The target was a putative pre-16S rRNA nuclease. Its binding site combined exposed strands with neighboring helices and a loop, offering both nonpolar side chains and backbone groups available for hydrogen bonding.

Target sequence: MKFQQIETPIEDSLKGLKANPNIKFLCLDVGKKKIGIATGCFNLAISIPYKVIRNQGREKNVNVIMDICKKIRAENIVIGIPLRDSELETSAQYIIKFAEQLSLSRAKIYFQDESFSSCSAADLLQNTGLSRKKKDSIDDAVAASIILTNFFHRVKNLINT

Starting minibinder, 94 residues: SKEERLRYLAIKLAKLLKKFQRIIQMFKAFKRSGDEEEKEELKEEVEELIEELEEFKEELEEASEKNSSEEIEFWILVAKWMLKRLRKIRRRLQ

Here is the predicted structure of the unmutated complex.
Amino acid sequence: MKFQQIETPIEDSLKGLKANPNIKFLCLDVGKKKIGIATGCFNLAISIPYKVIRNQGREKNVNVIMDICKKIRAENIVIGIPLRDSELETSAQYIIKFAEQLSLSRAKIYFQDESFSSCSAADLLQNTGLSRKKKDSIDDAVAASIILTNFFHRVKNLINT
Amino acid sequence: SKEERLRYLAIKLAKLLKKFQRIIQMFKAFKRSGDEEEKEELKEEVEELIEELEEFKEELEEASEKNSSEEIEFWILVAKWMLKRLRKIRRRLQ
Repeated sequence: MKFQQIETPIEDSLKGLKANPNIKFLCLDVGKKKIGIATGCFNLAISIPYKVIRNQGREKNVNVIMDICKKIRAENIVIGIPLRDSELETSAQYIIKFAEQLSLSRAKIYFQDESFSSCSAADLLQNTGLSRKKKDSIDDAVAASIILTNFFHRVKNLINT
Repeated sequence: SKEERLRYLAIKLAKLLKKFQRIIQMFKAFKRSGDEEEKEELKEEVEELIEELEEFKEELEEASEKNSSEEIEFWILVAKWMLKRLRKIRRRLQ
């Protein structure tokens, strides 16, 4: 399935936002070992870290994510994707297949291109000397919240244009 | 209600995260420039955010004691995560 057939058109998002300004979003930072999760509300331009889950394969992950969507009443999922780095084409294809399964489960899918983004949690702390002696789950969820913030900014710019 | 309380806490967390991100960008800029005016502004911002986060973490812990939830417990970890990094920055600025 092509990338464009998975993603919800932005025009449909604009109609939904005008009709229900309190629409909730989930955002995913999909990694090989872990998935960072954030939630947010478009009208307040607010995103927050929510959870990190282990990457247990697409089917199990889709079930967990759809359960979270149901719990918090989010119908919209933003997924970070590295579209512009040719070495990351395999990672992008993995994310696209994952998004395809989510869309089949009735989620509205949006992609946020995060190629070489300086706004990820990893990039945020890079070259600061703020070392991590034990990896914890917070970094991935913070990264997801940054992705969602960038998405909300992009959409707001489109509305104002 | 429980949902209204979570929304209130979520809004406060989001504001503190935005301040944190701005401070990290200010720290990176100072490390490249060495500008003393940037250093002093950064010191003030770091101290203010540490105080705000300490108060917010106490608010989260009190909320968790009354009605524990997965969201509040995770947000306590996020607040601690930010505090740890801010305290390191504060030491580096001394």

The binder lay across this site with its first and third helices, reaching from target strand residues Ile46, Ile48 and Pro49, past helical Leu124 and Ile138, to Leu130 in the loop. All structures and binding effects were predictions from computer models, not measurements. Each candidate was made from, and compared with, the best design so far, called the incumbent.

## Candidate 1

Leu13Glu in helix 1 with Phe74Tyr in helix 3 was disfavored by the calculation. Glu13 still touched target Ile48, and Tyr74 kept the phenylalanine's partners, including target Pro49, Ile138 and Ala141. Placing a charge or a hydroxyl against these nonpolar groups may have been costly, although the pairing left the cause unresolved.

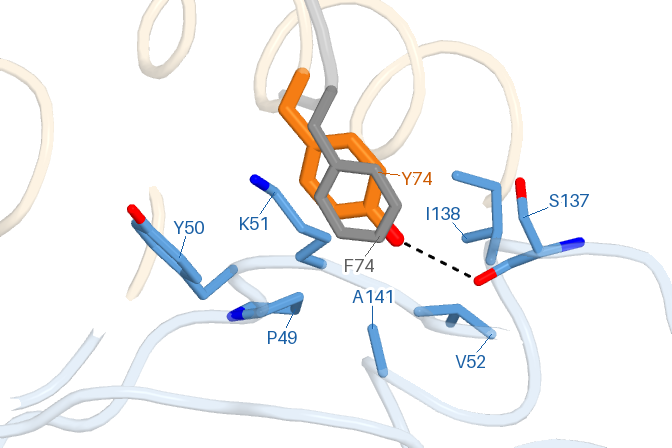
Phe74Tyr near target Pro49, Tyr50, Ile138 and Ala141, with the old side chain gray, the new one orange and target residues blue. These views use one predicted model apiece and draw its polar contacts as dashes; a bond that most other predictions lack is treated as absent in the text.

## Candidate 2

The calculation strongly disfavored Ala14Leu combined with Val78Leu. Originally, binder Ala14 rested on target Ile46 and binder Val78 on target Pro49. With both enlarged, no reliable binding arrangement emerged, suggesting that at least one leucine fitted poorly.

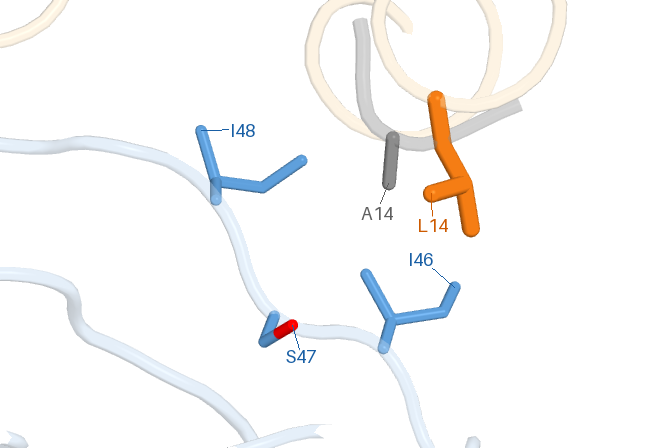
Ala14Leu beside target Ile46, Ser47 and Ile48.

## Candidate 3

Gln25Arg, in helix 1, was favored and became part of the incumbent. Both glutamine and arginine only grazed target Leu124, and binder Phe27 lost its contact with target Thr128. The change added positive charge, but the contacts did not explain the gain.

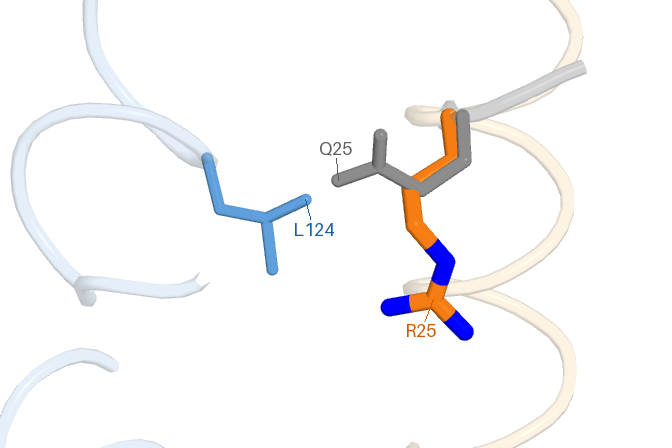
Gln25Arg near target Leu124.

## Candidate 4

Trp75Ala, in helix 3, made little difference to the calculation and was not kept. Tryptophan had covered target Ile48 and hydrogen-bonded to the backbone of target Pro49, whereas alanine made no lasting contact. Despite its size, this tryptophan appeared dispensable.

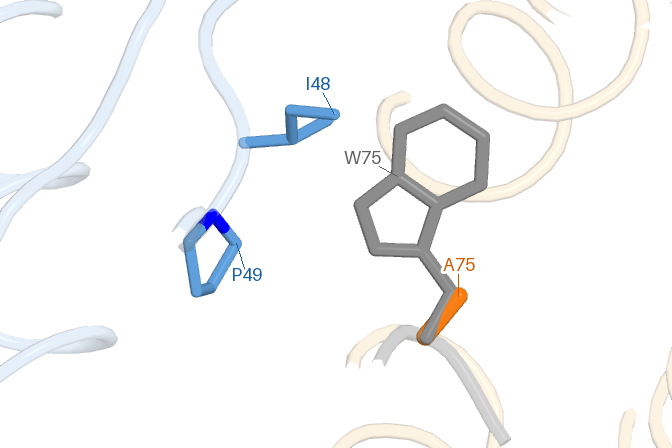
Trp75Ala beside target Ile48 and Pro49.

## Candidate 5

Trp81Val, further along helix 3, was strongly disfavored. Tryptophan had spanned target Leu125, Asp136, Ile138, Asp139 and Val142, donating a hydrogen bond to Asp139. Valine reached only Ile138, and the binder shifted. The indole ring probably served as an anchor, its broad face and polar NH suiting this partly nonpolar, partly acidic patch.

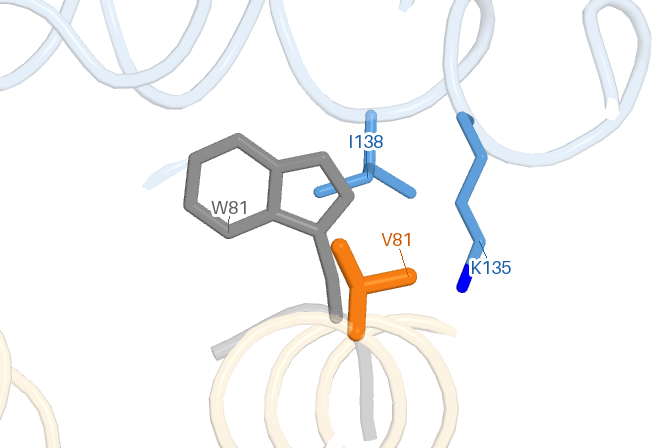
Trp81Val near target Lys135 and Ile138, with the old binder superimposed on the new pose.

## Candidate 6

The calculation favored Arg5Leu together with Ala14His, and both helix 1 changes joined Gln25Arg in the incumbent. Binder position 5 had no persistent target contact before or after. His14 preserved alanine's packing against target Ile46 and added hydrogen bonds to the backbone of target Ala45 and Ser47. Elsewhere, binder Arg85 gained a salt bridge to target Asp136.

Satisfying the strand's backbone groups was a plausible source of the gain, though neither change was tested alone. Histidine's fit also suggested that bulk at position 14 could not by itself explain candidate 2.

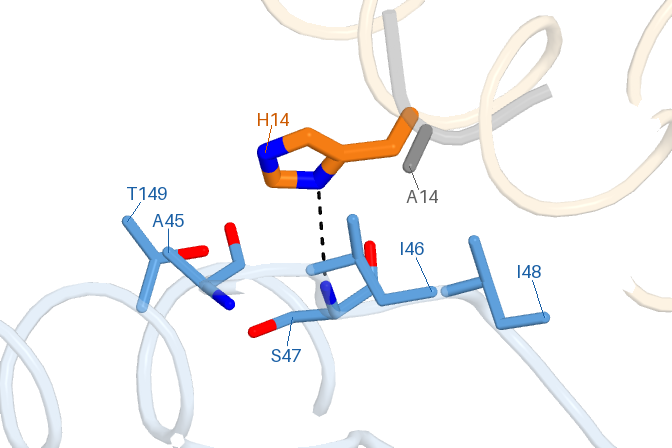
Ala14His alongside target Ala45, Ile46 and Ser47.

## Candidate 7

Glu71Gln, in helix 3, was neither favored nor disfavored, so the incumbent stood. Glutamine stayed against target Tyr50 and added a hydrogen bond to its backbone, while binder Glu70 lost its salt bridges to target Lys51 and Lys71. These effects may have canceled, or each may have been small.

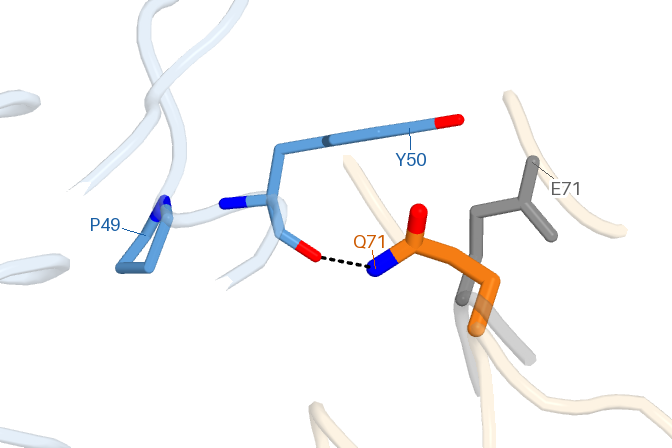
Glu71Gln beside target Pro49 and Tyr50.

## Candidate 8

Pairing Arg7Met in helix 1 with Glu70Asp in helix 3 left the prediction about level, and neither was retained. Methionine lay against target Leu44 as arginine had. Aspartate, a methylene shorter than glutamate, no longer bridged to target Lys51 and Lys71, with no evident net penalty.

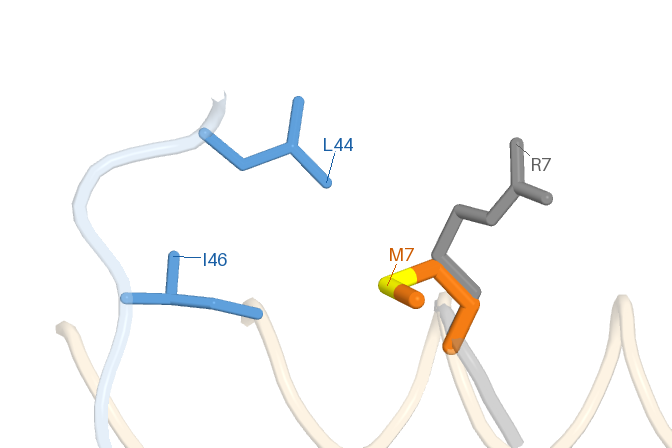
Arg7Met near target Leu44 and Ile46.

## Candidate 9

Leu13Tyr with Trp75Tyr was disfavored by the calculation. Both positions still touched target Ile48, and the hydrogen bond to the target Pro49 backbone passed from binder position 75 to Tyr13. Farther away, binder Lys28 and Arg85 lost salt bridges to target Asp123 and Asp136, respectively. Accommodating the tyrosines may have disturbed the wider fit.

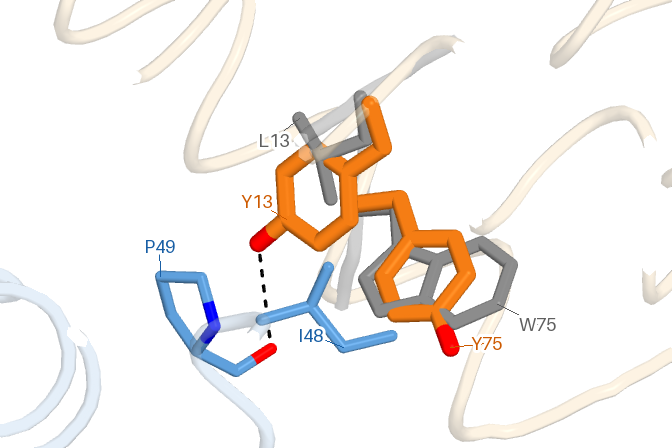
Leu13Tyr and Trp75Tyr beside target Ile48 and Pro49.

## Candidate 10

On its own, Glu70Asp was essentially neutral and was set aside. The shorter side chain again gave up the salt bridges to target Lys51 and Lys71. These pairs apparently contributed little, perhaps because water solvated the separated charges nearly as well.

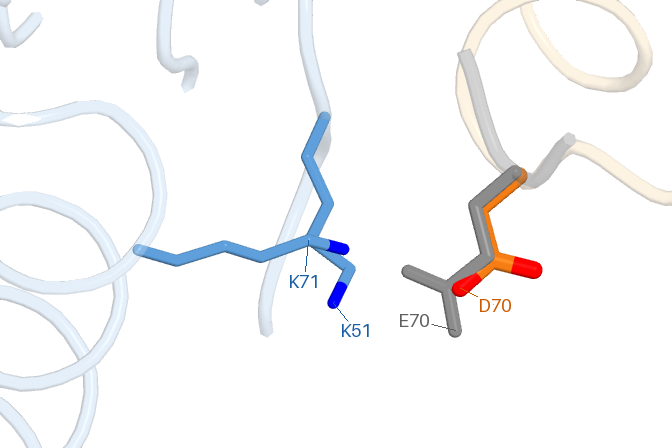
Glu70Asp near target Lys51 and Lys71.

## Candidate 11

The calculation was indifferent to Lys88Arg, late in helix 3. Arginine maintained lysine's contact with target Leu130 and added a hydrogen bond to the backbone of target Gly129. This extra link to the loop was not enough to displace the incumbent.

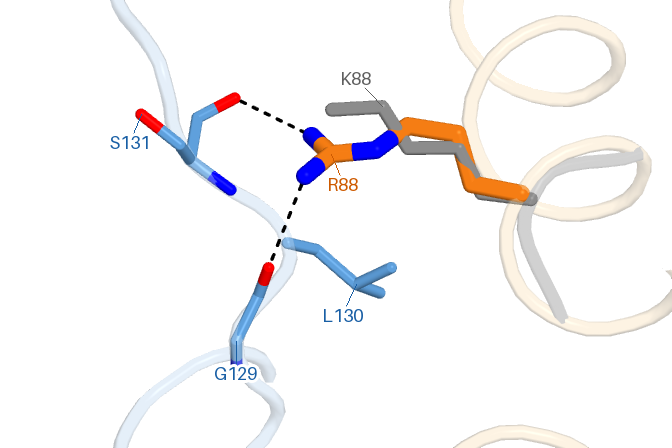
Lys88Arg beside target Gly129, Leu130 and Ser131.

## Candidate 12

Combining Leu13Tyr with Ile89Asn was heavily disfavored. Tyr13 remained on target Ile48, but Asn89 in helix 3 lost isoleucine's contact with target Leu130, and the binder moved. Removing nonpolar support for the loop was a likely cause, although Tyr13, also present in candidate 9, could have contributed.

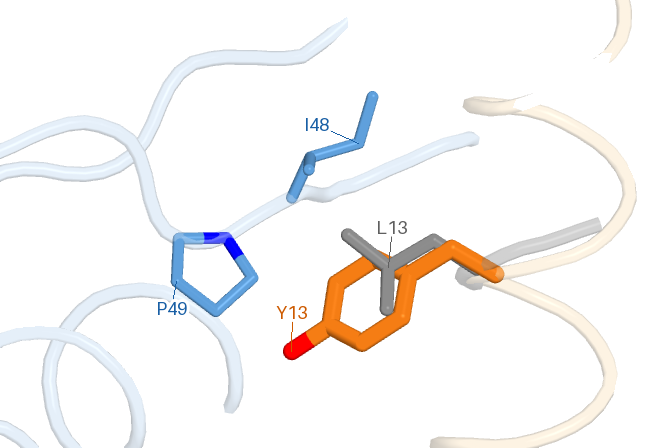
Leu13Tyr near target Ile48 and Pro49.

## Candidate 13

Leu77Lys, in helix 3, came out about even with the incumbent and was not adopted. Lysine contacted target Ile138 as leucine had. Its hydrocarbon stem presumably supplied the packing while its charged tip remained in water.

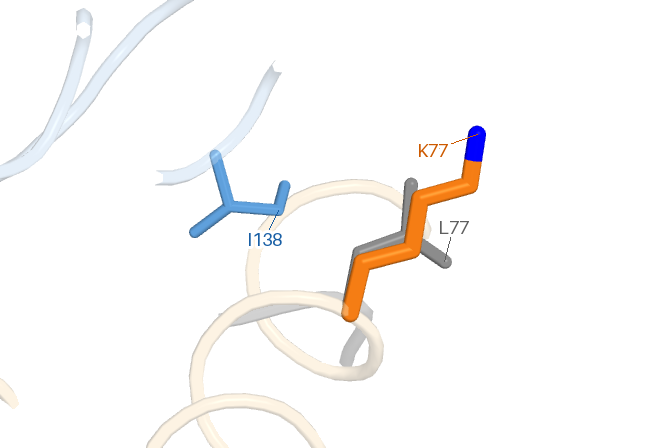
Leu77Lys beside target Ile138.

## Candidate 14

The calculation disfavored Ile24Met in helix 1 paired with Trp75Phe. Isoleucine had touched target Leu124 and Leu125, but methionine met only Leu124. Phe75 stayed on target Ile48 without the hydrogen bond to Pro49. Binder Lys28 also lost hydrogen bonds to the backbone of target Asp123, Leu124 and Gln126. Since alanine had been tolerated at position 75, methionine was the likelier cause, though it was not isolated.

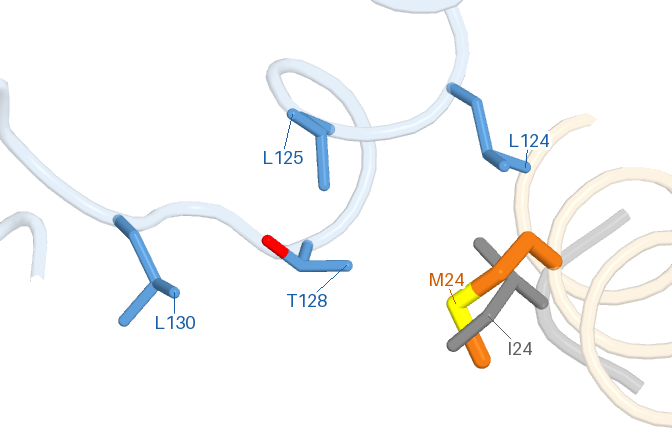
Ile24Met among target Leu124, Leu125, Thr128 and Leu130.

## Candidate 15

Ile24Leu had no clear effect on the calculation, leaving the incumbent in place. Like methionine, leucine touched target Leu124 but not Leu125. Losing that contact therefore seemed insufficient to explain the preceding result.

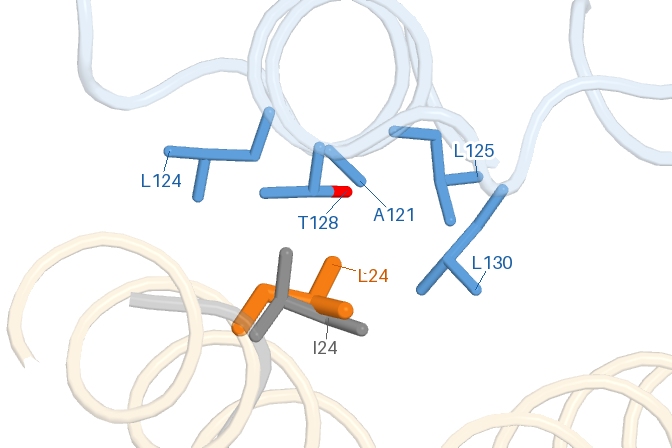
Ile24Leu near target Ala121, Leu124 and Leu125.

## Candidate 16

Glu70Asp with Trp75Ser was roughly neutral and was not carried forward. Neither new side chain held a stable target contact. Their links to target Lys51, Lys71, Ile48 and Pro49 thus appeared expendable even when removed together.

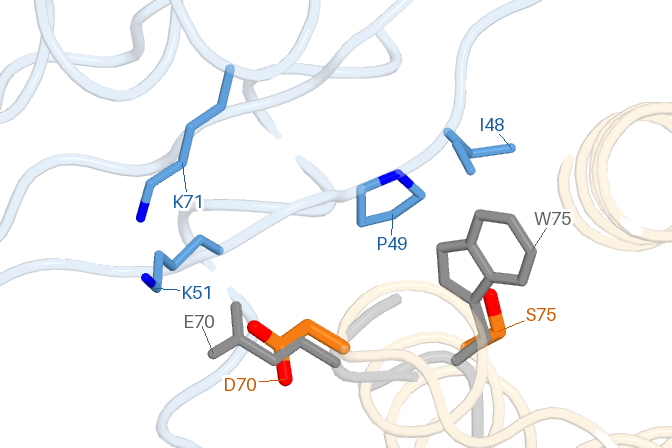
Glu70Asp and Trp75Ser near target Ile48, Pro49, Lys51 and Lys71.

## The resulting design

Candidate 6, carrying Arg5Leu, Ala14His and Gln25Arg, was the best overall. It was favored over the starting design, and its interface was predicted with confidence.

Final sequence: SKEELLRYLAIKLHKLLKKFQRIIRMFKAFKRSGDEEEKEELKEEVEELIEELEEFKEELEEASEKNSSEEIEFWILVAKWMLKRLRKIRRRLQ

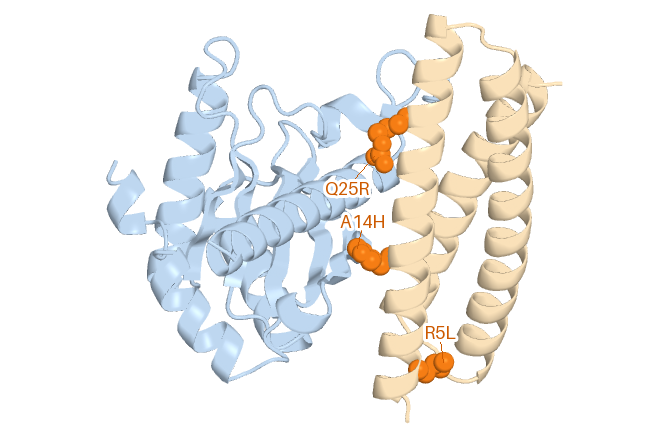
The final complex, with the target pale blue, the binder pale orange and the side chains changed by Arg5Leu, Ala14His and Gln25Arg as orange spheres.

The predictions most clearly favored tryptophan at binder position 81, set against target Leu125, Ile138, Asp139 and Val142. Arginine was preferred at binder position 25, for no evident structural reason. Paired changes gave less direct support to a hydrogen-bonding histidine at 14, to nonpolar Leu13, Phe74 and compact Val78 over the target strands, and to Ile89 against the target loop. Binder position 24 accepted either isoleucine or leucine, while 7, 70, 71, 75, 77 and 88 each tolerated some substitution.

The predictions argued against shrinking binder Trp81 to valine, placing leucines at both 14 and 78, or combining Met24 with Phe75. Every pair that replaced binder Leu13 was also disfavored, including those adding polarity at 74 or 89. Overall, they favored a binder that preserved close nonpolar packing from strands to loop and offered hydrogen bonds to the target backbone at Ala45 and Ser47.